# Mutating a minibinder against a YCII-related domain-containing protein

The target was a YCII-related domain-containing protein from Pseudomonadota.

Target sequence: MTKYLYLYSGGGKPTKEKDAKAQMAAWMSYFGKLGSALVDHGTPLIPASTLLGTAQASAATGFSIIQAESHDQAVALTAGHPHLANGGGIEVFEYMPMPTM

Starting binder: MSDAEKVAEVIEELEKSDLSPEEVLKILEELKEKYKEKEDVAFGLEVATFMYKNSPSARKEILRRAAEIFRNYSNDKEKLYAEMFSLQP

The predicted pose of the binder on its target:
Amino acid sequence: MTKYLYLYSGGGKPTKEKDAKAQMAAWMSYFGKLGSALVDHGTPLIPASTLLGTAQASAATGFSIIQAESHDQAVALTAGHPHLANGGGIEVFEYMPMPTM
Amino acid sequence: MSDAEKVAEVIEELEKSDLSPEEVLKILEELKEKYKEKEDVAFGLEVATFMYKNSPSARKEILRRAAEIFRNYSNDKEKLYAEMFSLQP
Repeated sequence: MTKYLYLYSGGGKPTKEKDAKAQMAAWMSYFGKLGSALVDHGTPLIPASTLLGTAQASAATGFSIIQAESHDQAVALTAGHPHLANGGGIEVFEYMPMPTM
Repeated sequence: MSDAEKVAEVIEELEKSDLSPEEVLKILEELKEKYKEKEDVAFGLEVATFMYKNSPSARKEILRRAAEIFRNYSNDKEKLYAEMFSLQP
């Protein structure tokens, strides 16, 4: 198993109670189905960021960490992801396959 | 104290404690069972417990934010649910 970062961007925010509850339930349902593939549900990121050095502005809004047998599987696991259903984006990064340093 | 205030107090103590994640989860599950018939509080506890269990990188932050949300709850469940959604990535 290799770890993968799901880096979220975009997507809509609910503006009413029933939208928020339904979306939260969808997120919990999706991650519940991932079972042991879910490493860290992650958190939202505060939009105000500080750029240092040659860093470029990112549209990142949050992250999750999952594990999968391959990059293709990590991408396939995004099927039905509620963030995509809301018109958001997910960039999938593969962890470097390294022993402990 | 309201049910939400009682829940907030418990979660505040959990955030300050030296309890292990396993011990914290046990108490959160007990809260879920205790308040399972209170739709609004029950849903908030479901979210907080799920997030705590599955977000090892932010456990203290999740407890602090959840306690704040319950502490400020004024029987406006639309606001409660919107604030609980703020815990999603």

All structures and binding changes here were predicted by computer, not measured.

## K77E + L87F + Q88D + P89Y

The binder's terminal Pro89 nestled among target Tyr8, Trp27, His41 and their neighbors, while Gln88 touched Met24 and Trp27 and hydrogen-bonded to His41. In helix 5, Leu87 only grazed the target and Lys77 made no lasting contact.

Predicted affinity decreased sharply, so the starting binder remained the template. Phe87 took over much of the proline's site, Tyr89 moved to target Pro44 and Thr61, and Asp88 hardly engaged. A salt bridge from Glu77 to target Lys21 apparently could not offset the rearranged tail.

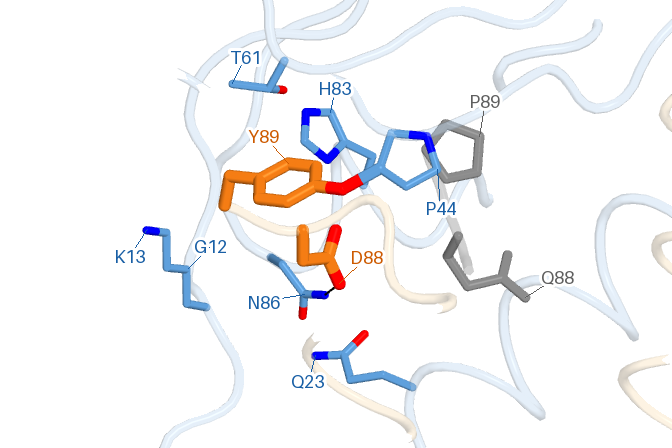
P89Y and Q88D near target Gln23, Pro44 and Thr61, with the old binder overlaid on the new pose (old side chains gray, new orange, target residues blue). These views use one predicted model apiece and draw its polar contacts as dashes; the discussion ignores those that don't recur across predictions.

## E39L + E46R + E78A + Q88T

In helix 3, Glu39 formed a salt bridge with target Lys21 and Glu46 lay against Met28. Binder Glu78 touched target Glu17, and Gln88 met Trp27 and His41.

The predicted effect was strongly negative, and no reliable binding arrangement emerged. Without one, the loss could not be traced to particular contacts.

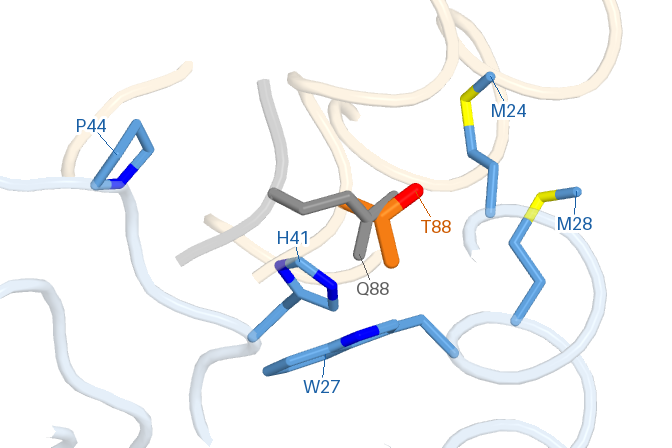
Q88T near target Met24, Trp27 and His41, overlaid on the template's pose.

## P56N + R65Y + K77H + P89L

This candidate replaced the loop proline resting on target Asp40 and the terminal proline beside Trp27. Binder Arg65 and Lys77 had no regular partners.

The set was expected to hurt badly, and the binder could not be placed with confidence. Prolines restrict the backbone, so losing both may have loosened the contacting loops.

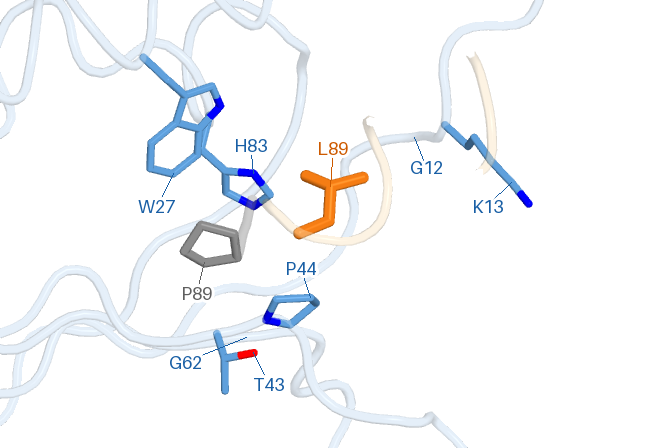
P89L near target Trp27, Thr43 and Gly62.

## E39D + V47Q + A82I + P89L

Binder Glu39 paired with target Lys21, Val47 touched Met24 and Met28, Ala82 brushed Ala20, and Pro89 sat beside Trp27.

Predicted affinity was essentially unchanged, and the template stayed. Asp39 lost the salt bridge and Gln47 lost Met28, but Ile82 reached target Lys13, Thr15 and Lys16. Leu89 still touched Tyr8 and Trp27. Gains and losses may have canceled, and the terminal proline was evidently replaceable in this setting.

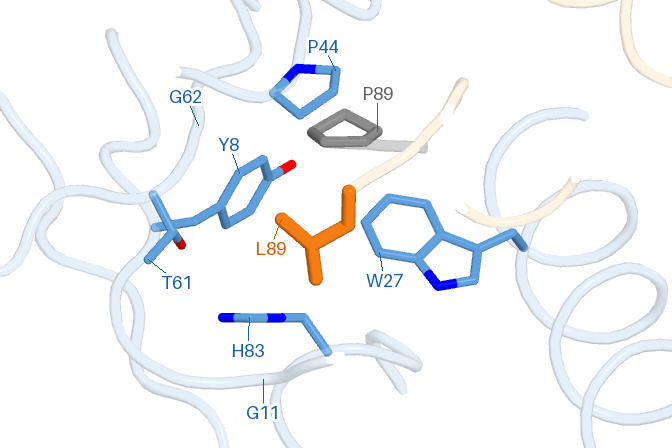
P89L near target Tyr8, Trp27 and His83.

## E46M + V47W + F50Y + R65S

Glu46, Val47 and Phe50 on helix 3 all touched target Met28, with Val47 also reaching Met24 and Phe50 reaching Phe31. Binder Arg65 had no steady partner.

The predicted effect was negative. Trp47 added contact with target Trp27, and Tyr50 traded Phe31 for a hydrogen bond to His41, while binder Glu39 lost its salt bridge. The extra bulk may have fitted poorly, though the contacts gave no clear explanation.

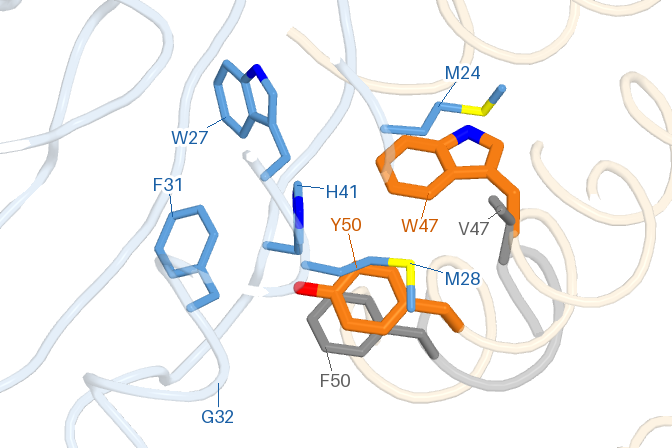
F50Y and V47W near target Trp27, Met28, Phe31 and His41.

## E46A + F50Y + A82M + F85K

Binder Glu46 and Phe50 shared target Met28. On helix 5, Ala82 skimmed target Ala20, and Phe85 lay against Pro14, Gln23 and Met24.

Predicted affinity fell steeply, with no dependable model of the complex. Putting a charged lysine where a ring had covered a largely nonpolar patch was one plausible cause.

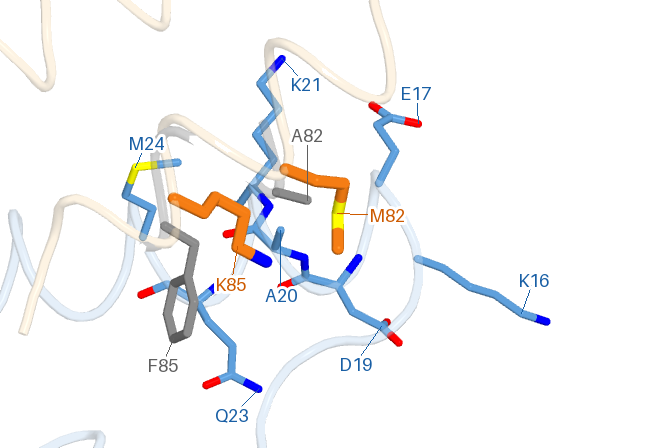
F85K and A82M near target Ala20, Gln23 and Met24, overlaid on the template's pose.

## K77Y + E78M + Y81P + A82V

All four mutations fell in helix 5, where Glu78 touched target Glu17, Tyr81 leaned on Lys21, Ala82 brushed Ala20 and Lys77 was unengaged.

Together they were expected to hurt. Val82 reached target Thr15, Lys16 and Ala20, but binder Phe43 and Glu46 both lost Met28. Although Pro81 still touched the target, proline cannot donate a backbone hydrogen bond and may have strained the helix.

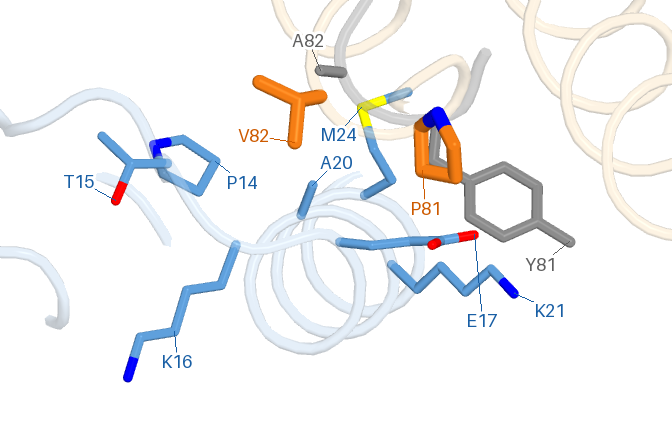
Y81P and A82V near target Thr15, Lys16, Glu17 and Lys21.

## E46D + N54D + E78Y + Q88D

Binder Asn54 touched target Leu38 and made a backbone hydrogen bond with His41. Glu46 met target Met28, Glu78 met Glu17, and Gln88 lay by Met24 and Trp27.

The predicted effect was large and negative, and the binder's placement was uncertain. Aspartate is short and costly to strip of water, so it may have suited these greasy surroundings poorly.

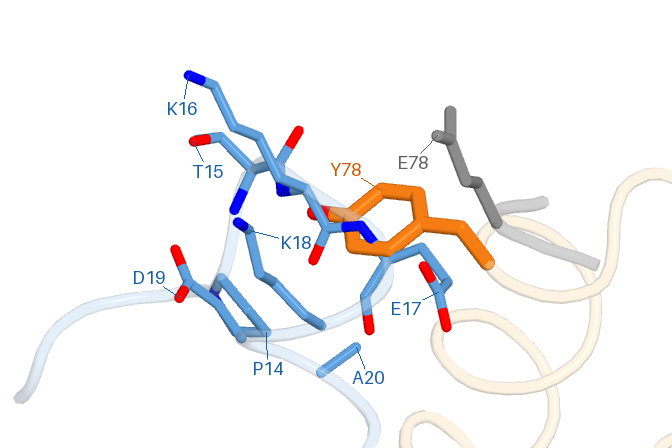
E78Y near target Lys16 and Glu17, overlaid on the template's pose.

## K77R + A82V + S86A + Q88M

Binder Lys77 had no steady partner, while Ala82 and Ser86 only skimmed target Ala20 and Pro44, respectively. Gln88 touched target Met24 and Trp27 and hydrogen-bonded to His41.

Predicted affinity increased, and this candidate became the template. Arg77 formed a salt bridge with target Glu17, Val82 settled against Pro14, Thr15 and Lys16, and Met88 lay against Met24, Trp27 and His41. Ala86 added little. Charge pairing and nonpolar packing probably outweighed the contacts that helix 3 lost with target Met28 and Phe31.

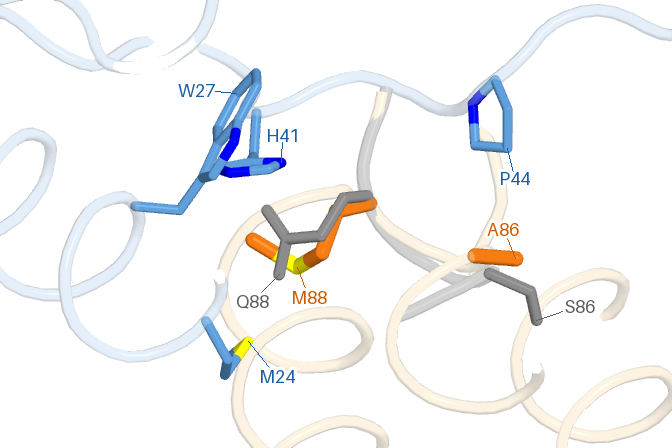
Q88M and S86A near target Met24, Trp27, His41 and Pro44.

## E39D + S74K + E78D + E83D

In the new template, Glu78 touched target Lys16 and hydrogen-bonded to the backbone of Glu17. Binder Glu39, Ser74 and Glu83 made no lasting contacts.

These mutations were expected to help, and all were carried forward. Asp78 kept the hydrogen bond and added a salt bridge with target Lys16, despite sitting near the like-charged Glu17. The other new residues stayed unengaged, making that bridge a likely but unproven explanation.

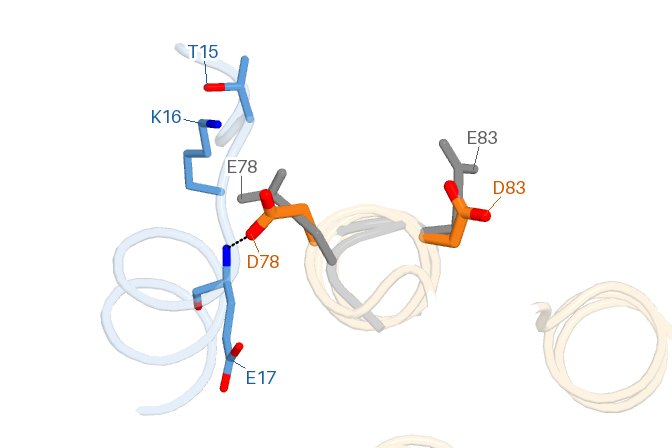
E78D and E83D with target Thr15, Lys16 and Glu17.

## S55Y + S57F + R65Y + F85I

Binder Ser55, Ser57 and Arg65 hydrogen-bonded to the target's Gly42 backbone, Asp40 and Thr43, respectively. Phe85 covered target Pro14, Gln23, Met24 and Trp27.

Predicted affinity decreased greatly. Those hydrogen bonds vanished, as did the one from binder Asn54 to target His41, and Ile85 did not reach Trp27. The aromatic rings probably could not reproduce the close polar fit of the serine loop.

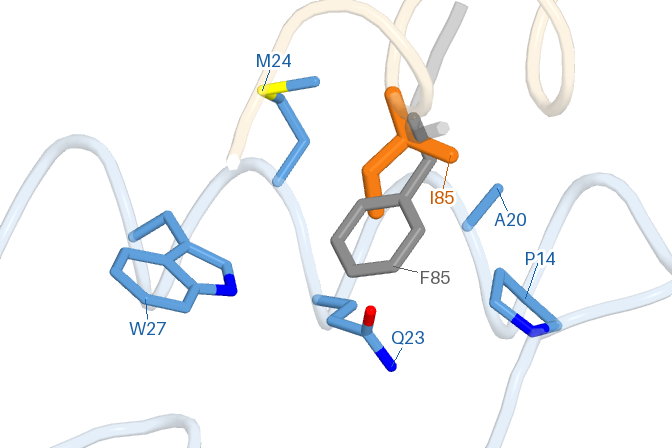
F85I near target Pro14, Ala20, Gln23, Met24 and Trp27.

## E46K + M51I + R77K + D78E

Binder Glu46 touched target Met28 and Met51 touched His41. Arg77 and Asp78 held salt bridges with target Glu17 and Lys16, respectively.

The predicted effect was negative. Lys46 and Ile51 kept their partners, but Lys77 and Glu78 formed neither bridge. Since both swaps preserved charge, side-chain length and shape seemed to matter here too.

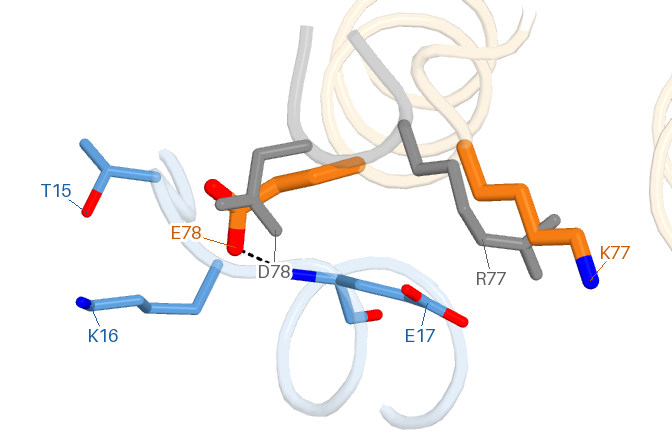
D78E and R77K beside target Thr15, Lys16 and Glu17.

## N54L + D78T + Y81H + F85Y

Binder Asn54 lay by target Leu38 and His41, Asp78 paired with Lys16, Tyr81 touched Glu17 and Lys21, and Phe85 covered the patch around Gln23.

This combination was expected to hurt considerably. Leu54 and His81 kept their contacts, and Tyr85 added hydrogen bonds to target Gln23 and Trp27. Thr78, however, lost both the salt bridge and the bond to Glu17's backbone, which may account for part of the drop.

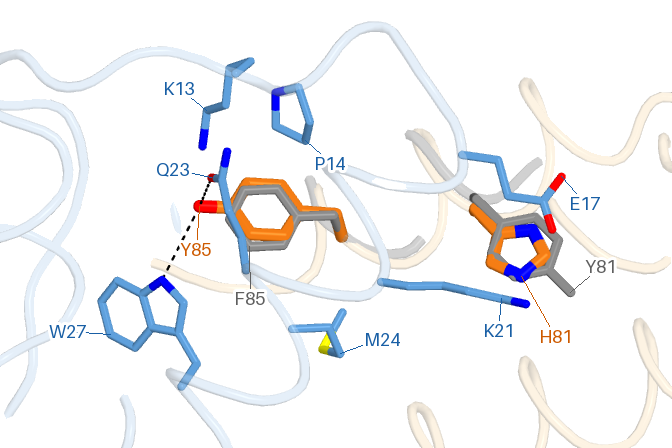
F85Y and Y81H near target Glu17, Lys21, Gln23 and Trp27.

## S55V + S57R + R77L + M88E

The binder's serines hydrogen-bonded to target Gly42 and Asp40, Arg77 paired with Glu17, and Met88 rested on Met24, Trp27 and His41.

Predicted affinity dropped heavily, and no trustworthy pose was found. Removing polar anchors while placing a charge against a nonpolar patch could have weakened several regions at once.

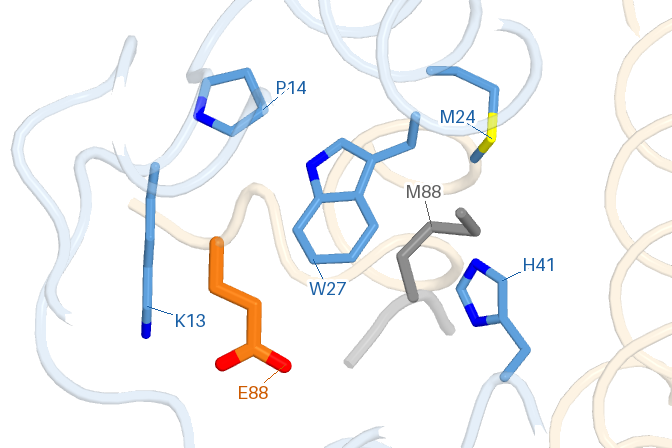
M88E near target Met24, Trp27 and His41, overlaid on the template's pose.

## M51L + K60R + L80F + F85Y

Binder Met51 touched target His41, and Phe85 lay against Pro14, Gln23, Met24 and Trp27. Neither Lys60 nor Leu80 engaged the target steadily.

The predicted effect was positive, making this the template. Leu51 kept His41, and Tyr85 gave up Trp27 but hydrogen-bonded to Gln23. Binder Val47 and Phe50 regained target Met28 and Phe31, and Tyr81 reached Met24. Better overall seating may have contributed. F85Y had also appeared in a much weaker candidate by prediction, so it could not take sole credit.

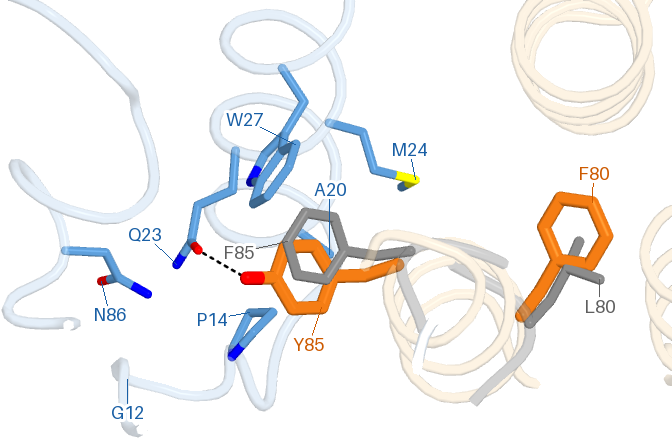
F85Y and L80F with target Pro14, Gln23, Met24 and Trp27.

## L51T + S55N + Y85W + M88W

Binder Leu51 touched target His41, Ser55 bonded to Gly42's backbone, Tyr85 bonded to Gln23, and Met88 lay on Met24 and Trp27.

The mutations were expected to hurt severely. Thr51 and Asn55 kept their partners and both tryptophans touched more of the target, but binder Tyr81 and Met84 lost target Met24. The large rings may have pushed helix 5 out of place.

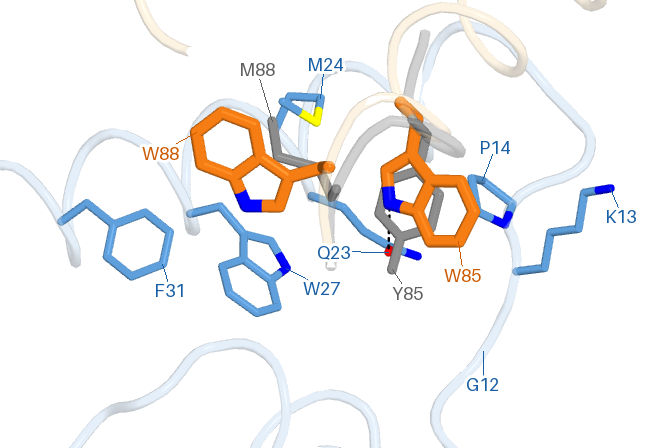
Y85W and M88W near target Gln23, Met24, Trp27 and Phe31.

## L51E + S55Y + P56K + P89L

Binder Leu51, Ser55 and Pro56 met target His41, Gly42 and Asp40, respectively, while Pro89 filled the site by Tyr8 and Trp27.

A large decrease in predicted affinity followed. Glu51 only grazed His41, Tyr55 and Lys56 found no partners, and Leu89 retained just Trp27. Binder Asn54 lost its backbone hydrogen bond, as in the earlier candidate with S55Y, again suggesting a disturbed loop.

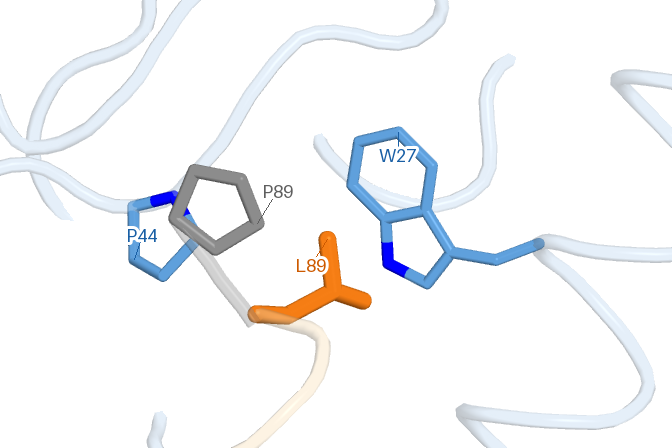
P89L with target Trp27 and Pro44, the old binder overlaid on the new pose.

## F43Y + F50I + D78G + Y85Q

Binder Phe43 touched target Lys21 and Met24, and Phe50 spanned Met28, Phe31 and His41. Asp78 paired with target Lys16, and Tyr85 bonded to Gln23.

Predicted affinity decreased. Tyr43 and Gln85 largely preserved their predecessors' contacts, but Ile50 reached only Met28 and Gly78 lost the salt bridge. Thinner packing and the missing charge pair were the likely costs.

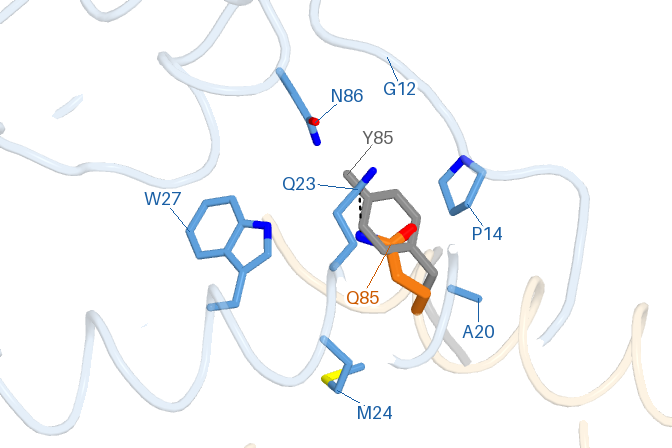
Y85Q near target Pro14, Ala20, Gln23 and Met24.

## F43E + D78M + Y85F + A86F

Binder Phe43 rested on target Lys21 and Met24, Asp78 paired with Lys16, Tyr85 hydrogen-bonded to Gln23, and Ala86 skimmed Pro44.

The predicted effect was strongly negative. Glu43 gained a salt bridge with target Lys21 but left Met24, as did binder Met84. Met78 and Phe85 lost their polar bonds, while Phe86 reached target Lys13. The new contacts apparently could not make up for these losses.

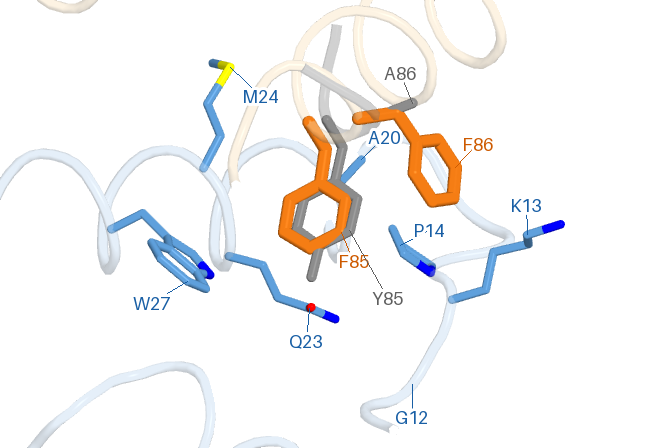
Y85F and A86F near target Lys13, Pro14, Gln23 and Met24.

## What the predictions favor against this target

The best design was the candidate that added M51L + K60R + L80F + F85Y to the earlier K77R + A82V + S86A + Q88M and E39D + S74K + E78D + E83D. Its predicted affinity was far above the starting binder's, and its interface was modeled with confidence.

Final binder: MSDAEKVAEVIEELEKSDLSPEEVLKILEELKEKYKEKDDVAFGLEVATFLYKNSPSARREILRRAAEIFRNYKNDRDKFYVDMYALMP

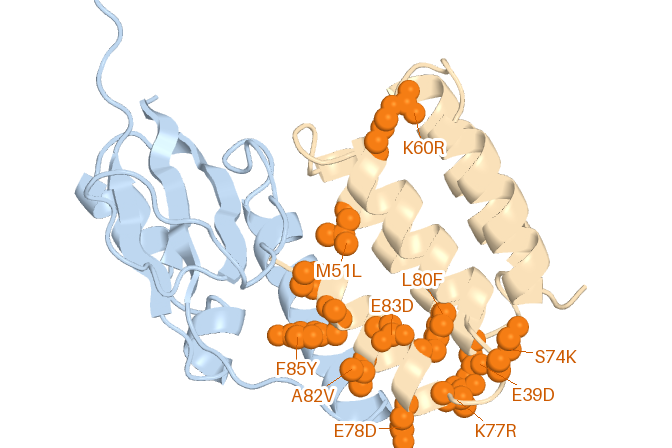
The final complex, with the target pale blue, the binder pale orange and side chains that differ from the start as orange spheres.

Because mutations came in groups, the preferences at single positions remain inferences. The predictions favor nonpolar cover for target Met24, Trp27, Met28 and Phe31, supplied by binder Phe43, Val47, Phe50, Tyr81, Met84 and Met88. Leu51 adjoins target His41, and Pro89 suits the site by Tyr8, although leucine was tolerated there once.

Around that core, the predictions favor precisely fitted polar groups. Binder Asn54, Ser55 and Ser57 hydrogen-bond along target Asp40 to Gly42, while Arg77 and Asp78 complement target Glu17 and Lys16. Position 82 appears to suit a branched nonpolar residue such as valine beside target Thr15 and Lys16, and position 85 a phenylalanine or tyrosine ring beside Pro14 and Gln23.

They disfavor bulky residues in the binder's serine loop, acids at 88, proline within helix 5, and giving up the salt bridges at 77 and 78. Candidates with tryptophan at 47, 85 or 88 also had lower predicted affinity, even though those rings touched more of the target.